Designing a nanobody against a Bacillaceae post-transcriptional regulator

The target is a post-transcriptional regulator from Bacillaceae: MEQAVSRTSRRLVEPAMRSKMEEFRLFGYEEVTEEIVWQFLQQKKWKNRKIEELKLYELVNDILAVKISEVMNFMTIEVFKNDRSKKGLEDISDLL

The starting nanobody, numbered sequentially along its chain: QWQLVESGGGLVQAGGSLRLSCTASGFTFSIYVMGWYRQTAGNEREWVALIILGRYEYYADSVKGRFTISRDNAKNTVYLQMNSLKPEDTAVYYCTAWTIDSDLNTRRYWGQGTPVTVSS

Structure prediction before any mutation:
């Protein structure tokens, strides 16, 4: 996805994102950054909607509901996307 | 500015072990994946092992049960413990890393490679 999340939308929900990031840090997932969570939300939760069309409470709720397992699964798929050397992994993609 | 420095390659007898390491430095953004690919002459690089978000370990079928990947997050260093080595494991092993920048662009980085030769 080439379109960046609106600066205005990000600013309005930053407290929710900060809270989620603190939650992840407390559980020992320091490698997870805001950028990774934003990419997950844009490509999985908000894929078919422009972020500007979402109500503020929808954005906050979606951010607070993010689970580490969803982020990890998303990143696994993204890492192996279109990788020719991962032939066996493509057979597993239906199980993820 | 950024660097991926591999070490630990060399010559080893079949059935032997080697431990590769790769240290990342000079990266502006957090590295959420580190891992190893390998390449033999005339072939494309193939994945060997990856560790995602410091937690999820993935192995190619050909090395599963023999190789173990691990990461020291404090040192930004990834290791590949290679046991029960076979002549077909002979390759140049490349360290790789992924980042996501503030514009949500994913970038992949490669080390220079460390050669591993397994003699029969």
């Amino acid at each position: 996805m080439e379109q960046a999340v609106s600066r205005t939308s990000r600013r309005l929900v930053e407290p929710a994102m900060r809270s989620k990031m603190e939650e992840f840090r407390l559980f020992g997932y320091e490698e997870v950054t805001e950028e990774i969570v934003w990419q997950f939300l844009q490509q999985k939760k908000w894929k078919n909607r422009k972020i500007e069309e979402l109500k503020l409470y929808e954005l906050v709720n979606d951010i607070l509901a993010v689970k580490i397992s969803e982020v990890m699964n998303f990143m696994t798929i993204e890492v192996f996307k279109n990788d020719r050397s991962k032939k066996g992994l493509e057979d597993i993609s239906d199980l993820l | 500015q950024w660097q991926l420095v591999e070490s630990g390659g060399g010559l080893v007898q079949a059935g032997g072990s080697l431990r590769l390491s790769c240290t990342a430095s000079g990266f502006t953004f957090s590295i959420y994946v580190m891992g190893w690919y390998r390449q033999t002459a005339g072939n494309e690089r193939e994945w060997v092992a990856l560790i995602i978000l410091g937690r999820y370990e993935y192995y190619a079928d050909s090395v599963k049960g023999r190789f173990t990947i691990s990461r020291d997050n404090a040192k930004n260093t990834v290791y590949l413990q290679m046991n029960s080595l076979k002549p077909e494991d002979t390759a140049v092993y490349y360290c790789t890393a992924w980042t996501i920048d503030s514009d949500l662009n994913t970038r992949r980085y490669w080390g220079q490679g460390t050669p591993v030769t397994v003699s029969s």

All structures here are computed, and each replacement's effect is inferred from the predicted interface rather than measured.

Q: What happens when the binder receives Ser30→Glu in CDR1 and Arg55→Ser in CDR2?

A: Predicted affinity falls, so the starting sequence remains the working design. No reliable pose emerges. Ser30 grazes target Glu31 and Thr33, while Arg55 hydrogen-bonds to the backbone of target Phe27 and rests against Tyr29. Glutamate may repel Glu31, and serine probably lacks arginine's reach.

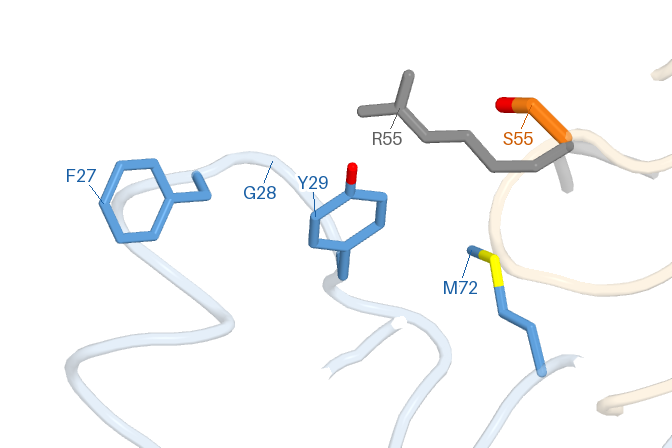
Arg55→Ser on the earlier pose, with the old side chain gray, the new one orange, and target Phe27, Gly28, Tyr29 and Met72 blue. In every panel, a dashed line is a polar contact in that particular model; the discussion ignores those that don't recur across predictions.

Q: How does Tyr58→His in CDR2 fare?

A: It ranks about the same and is not kept. Both rings only brush target Thr76, and histidine also grazes Leu95. Binder Asp61 gains a backbone hydrogen bond to target Asp91, perhaps offsetting polar contacts lost by binder Glu44 and Thr106.

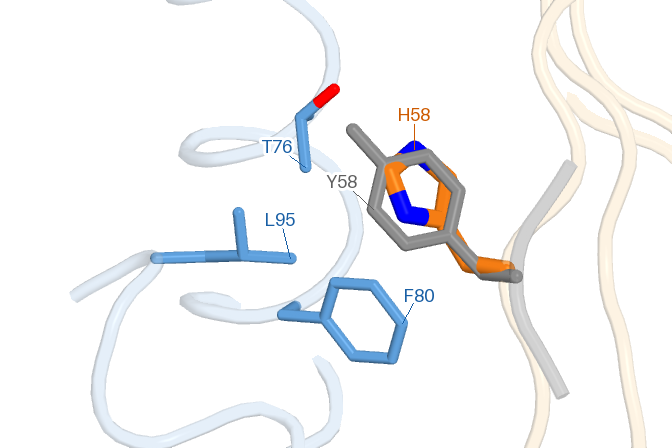
Tyr58→His near target Thr76, Phe80 and Leu95.

Q: What follows from Leu50→Trp and Tyr56→Val, both in CDR2?

A: Predicted affinity rises, and both enter the working design. Leucine contacts target Phe80, whereas the broad tryptophan ring spans Val79, Phe80 and Asp83. Valine preserves tyrosine's contact with target Met72, and binder Trp98 and Arg108 now reach target Asn82. Wider coverage of this helix plausibly helps, though the step isolates neither replacement.

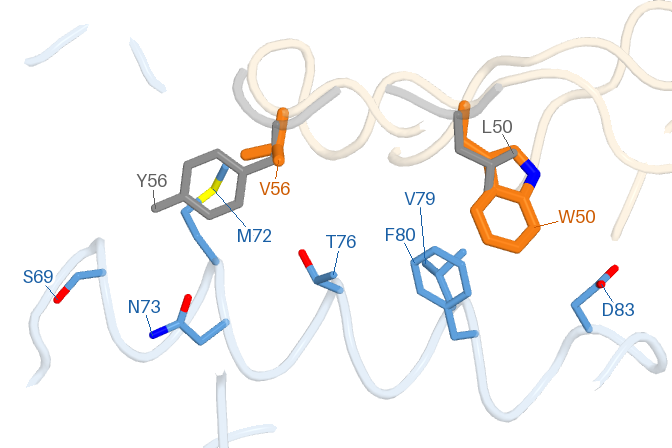
Leu50→Trp and Tyr56→Val with target Met72, Val79, Phe80 and Asp83.

Q: What does Trp50→Phe do?

A: It ranks worse, and Trp50 stays. The smaller ring keeps target Val79 and Phe80 but loses Asp83, and the pose shifts. This suggests that tryptophan's size, or its hydrogen-bonding ring NH, matters beyond aromatic character.

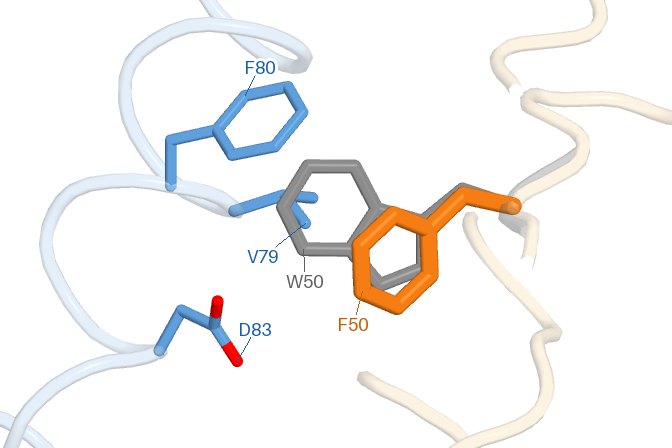
Trp50→Phe, with the old binder laid onto the new pose, beside target Val79, Phe80 and Asp83.

Q: How do Ser30→Tyr and Val33→Met in CDR1 affect the complex?

A: They are predicted to destabilize it greatly and are dropped. In the working design, Ser30 skims target Thr33 and Val33 sits against target Val79. The variant cannot be placed confidently, so crowding by the larger side chains is only a guess.

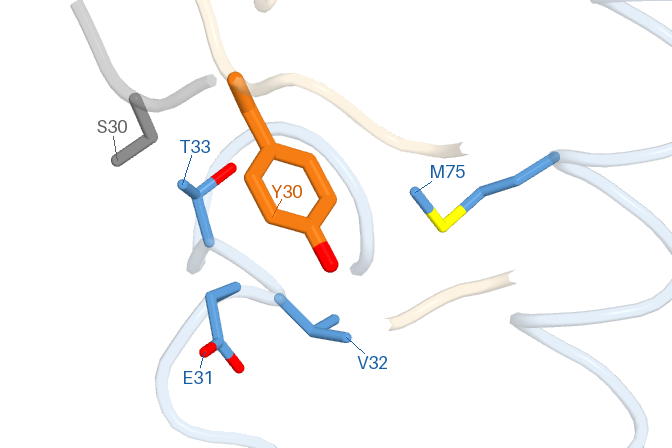
Ser30→Tyr near target Glu31, Val32, Thr33 and Met75.

Q: What is the effect of Ile52→Leu in CDR2?

A: Predicted affinity is far lower, so Ile52 stays. Isoleucine fits against target Thr76 and Val79, while leucine yields no dependable pose. Since these hydrophobic residues are isomers, the position of the branch probably matters.

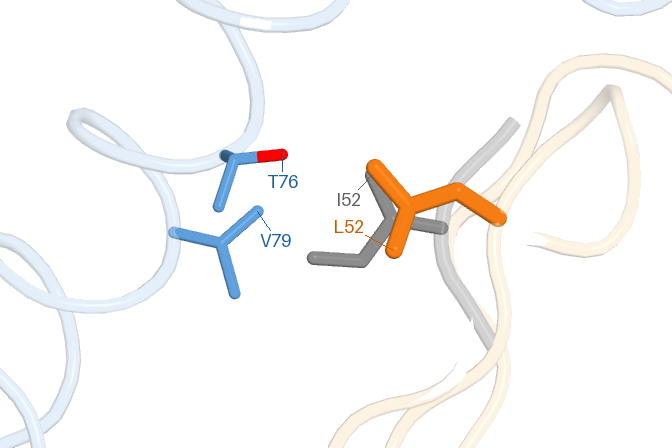
Ile52→Leu on the earlier pose, beside target Thr76 and Val79.

Q: What about Ile52→Phe with Leu104→Arg in CDR3?

A: The pair ranks far worse and is discarded. Again the pose is uncertain. Phenylalanine may be too bulky beside target Thr76 and Val79, and arginine introduces charge where leucine lies against target Glu35, Trp38 and Gln39. Either could be responsible.

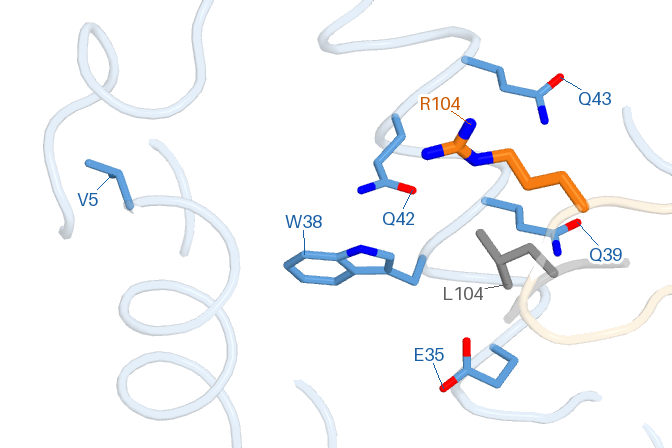
Leu104→Arg near target Glu35, Trp38 and Gln39.

Q: How does Val56→Leu in CDR2 compare with the working design?

A: Predicted affinity increases, and Leu56 is carried forward. Both residues contact target Met72, although the longer leucine may fit that flexible, nonpolar side chain better. The pose also shifts, bringing binder Trp2 against target Ile92, Ser93 and Asp94, so the gain may not be local.

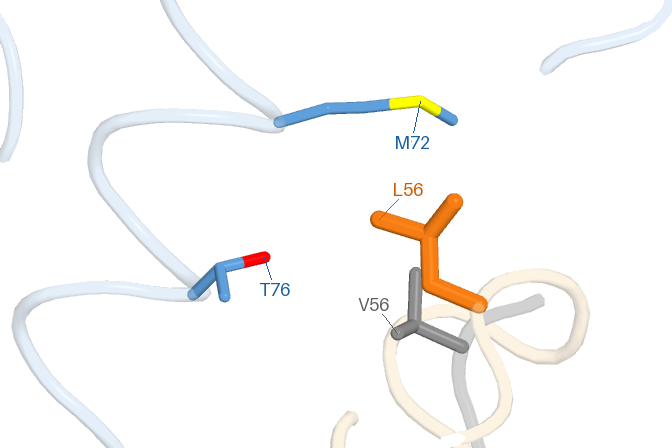
Val56→Leu beside target Met72 and Thr76.

Q: What comes of combining Tyr58→His and Leu104→Gly?

A: Predicted affinity decreases, leaving the working design unchanged. Tyr58 by now hydrogen-bonds to target Thr76; histidine keeps the packing against Thr76 and Phe80 but loses that bond. Glycine gives up target Glu35 and Trp38 and only grazes Gln39. Either loss, or the accompanying pose shift, could matter.

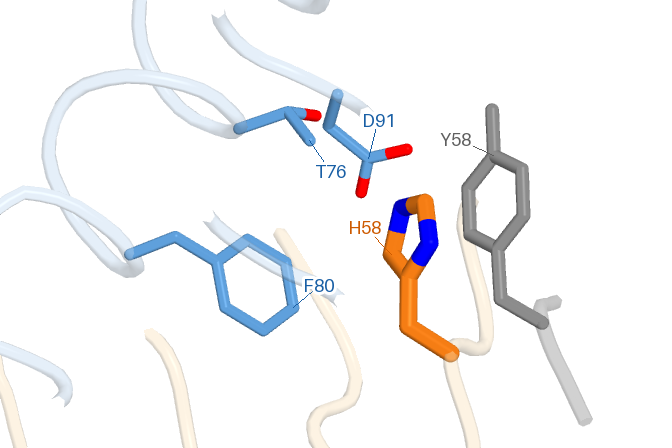
Tyr58→His with target Thr76, Phe80 and Asp91.

Q: How do Trp50→Leu and Leu53→Phe in CDR2 fare?

A: They rank far worse, and neither is kept. In a shifted pose, Leu50 retains target Phe80 but loses Val79 and Asp83. Phe53 meets the same target residues as leucine: Glu31, Val32, Met72 and Met75. The earlier Trp50→Phe step makes position 50 a likely contributor, without clearing Phe53.

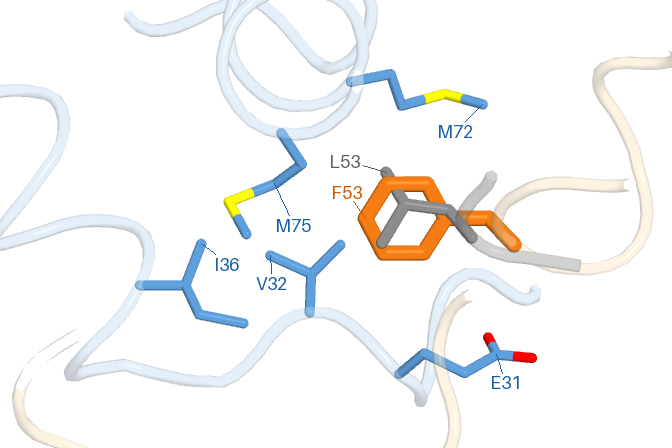
Leu53→Phe among target Glu31, Val32, Met72 and Met75.

Q: What happens with Tyr32→Phe in CDR1 plus Leu104→Gly?

A: This pair is predicted to destabilize the complex and is set aside. Tyr32 leans on target Ile36 and Met75, whereas phenylalanine finds no steady partner as the pose moves. Glycine again loses leucine's packing, merely brushing target Glu35 and Gln39.

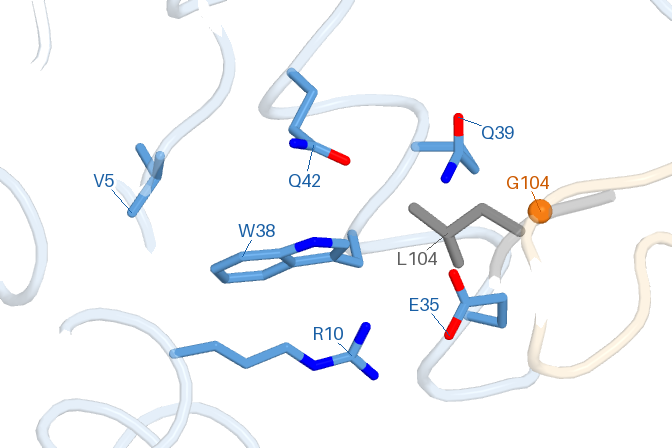
Leu104→Gly near target Glu35, Trp38 and Gln39.

Q: And Tyr32→Phe together with Tyr58→His?

A: Predicted affinity falls sharply, so both tyrosines stay. The binder shifts: Phe32 leaves target Ile36 and lies against Met72, Met75, Thr76 and Val79, while His58 trades target Thr76 and Phe80 for Asp91 and Leu95. The tyrosine hydroxyls may help set the binder's orientation.

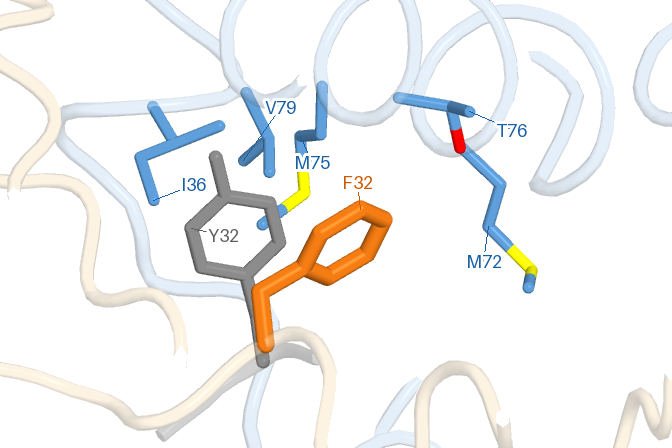
Tyr32→Phe with target Ile36, Met72, Met75, Thr76 and Val79.

Q: What does Trp50→Ser do?

A: It ranks far worse and is rejected. Serine scarcely reaches target Phe80, loses Val79 and Asp83, and leaves the pose altered. Together with the milder loss for phenylalanine, this suggests the patch needs a large, flat side chain.

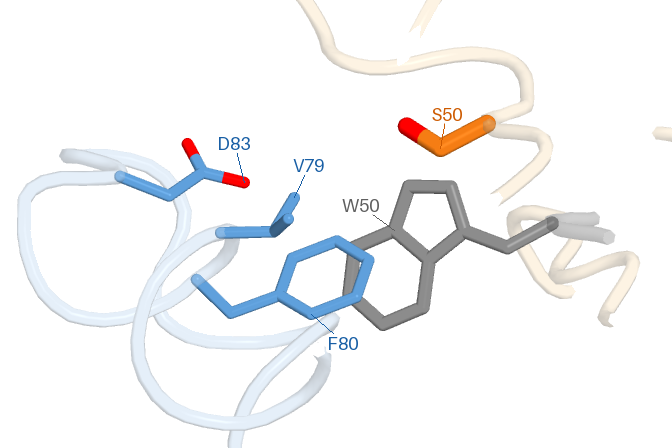
Trp50→Ser beside target Val79, Phe80 and Asp83.

Q: What results from Val33→Ala with Leu104→Gly?

A: The pair is predicted to stabilize the complex and joins the working design. Alanine nearly withdraws from target Val79, and glycine exchanges packing against target Glu35 and Trp38 for a backbone hydrogen bond to Gln39. As the binder resettles, its Ser30 engages target Thr33 and Ile36, its Tyr32 reaches Val79, and its Trp2 leaves the target's tail. Smaller side chains may permit this seating, but neither is tested alone, and Gly104 also appears in pairs that rank worse.

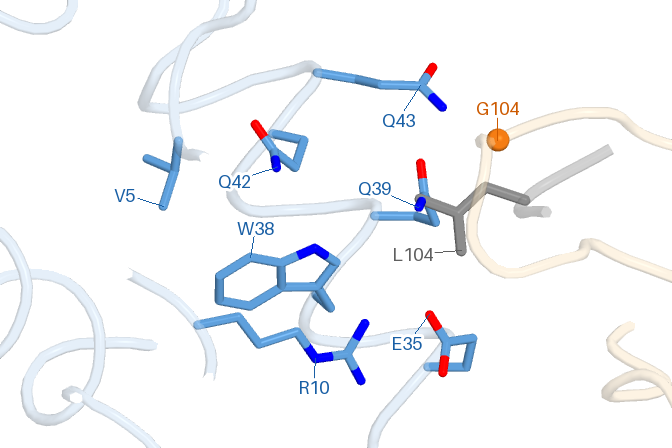
Leu104→Gly with target Glu35, Trp38, Gln39 and Gln43.

Q: How do Leu53→Ile in CDR2 and Asp101→Glu in CDR3 fare?

A: Predicted affinity is much lower, and both are dropped. Ile53 keeps target Val32, Met72 and Met75 and adds Glu31; either acid at binder position 101 only skims target Glu35 and Gln39. These contacts do not explain the loss, although elsewhere binder Tyr32 loses its hydrogen bond to target Asn82, and binder Trp50 its packing against Asp83.

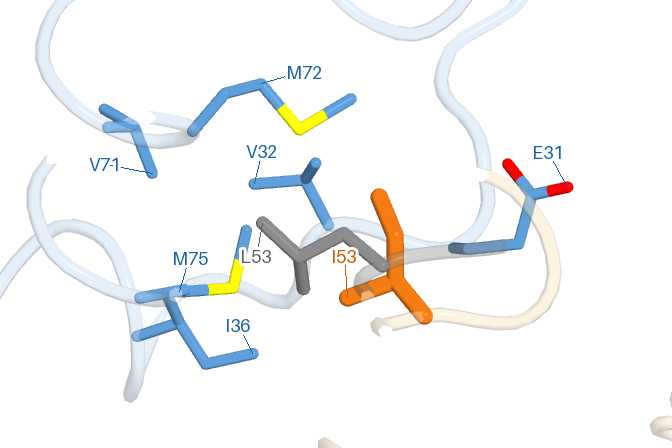
Leu53→Ile among target Glu31, Val32, Met72 and Met75.

Q: What is the effect of Ser30→Tyr alone?

A: Predicted affinity decreases steeply, so Ser30 stays. Both residues contact target Thr33 and Ile36, but serine hydrogen-bonds to Thr33, while tyrosine bonds to the backbone of Glu31. Its bulk probably drives the pose shift, in which binder Tyr32 loses its bond to target Asn82 and binder Arg55 leaves Met72.

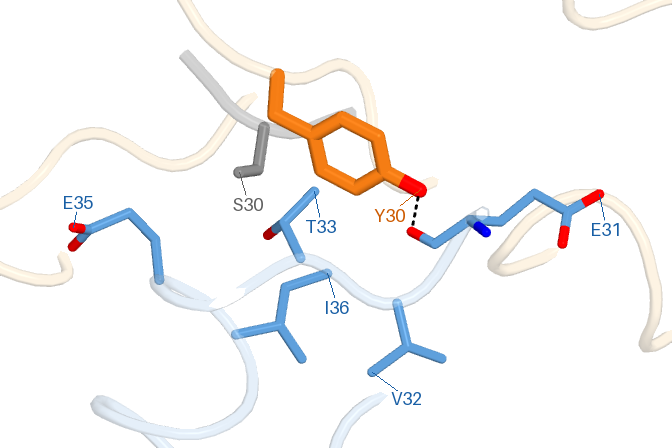
Ser30→Tyr beside target Glu31, Thr33 and Ile36.

The best design carries Val33→Ala, Leu50→Trp, Tyr56→Leu and Leu104→Gly. It ranks far better than the start, with moderate confidence in its predicted interface.

Its sequence is: QWQLVESGGGLVQAGGSLRLSCTASGFTFSIYAMGWYRQTAGNEREWVAWIILGRLEYYADSVKGRFTISRDNAKNTVYLQMNSLKPEDTAVYYCTAWTIDSDGNTRRYWGQGTPVTVSS

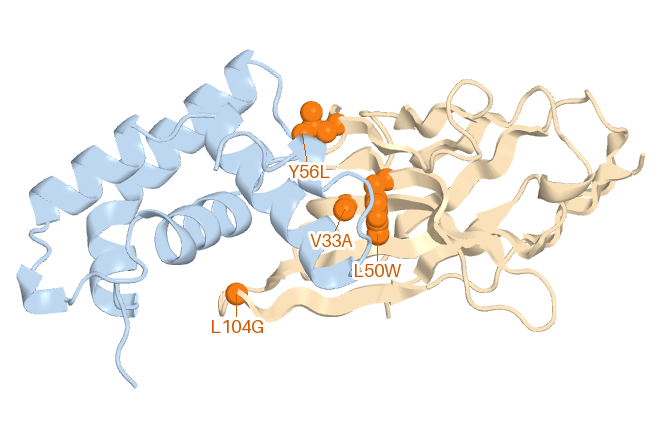
The final complex, with the target pale blue, the binder pale orange and side chains that differ from the start as orange spheres.

The predictions favor a binder whose CDR2 covers the target helix from Met72 to Asp83. The clearest preferences are the broad ring of Trp50 across target Val79, Phe80 and Asp83, and β-branched Ile52 against target Met75, Thr76 and Val79. Binder Leu53 and Leu56 supply nonpolar packing around target Met72, while binder Tyr32 and Tyr58 add aromatic contacts along the helix.

Around this core, they favor a small, polar Ser30 beside target Thr33, and Ala33 with Gly104 as a pair. Binder Tyr37 and Arg108 offer polar partners to target Asp83, and binder Arg71 forms a salt bridge with target Glu31. The predictions argue against shrinking Trp50, reshaping Ile52 or placing a bulky ring at position 30. Replacing binder Tyr32, Leu53 or Arg55 also looks risky, although that evidence comes only from paired replacements.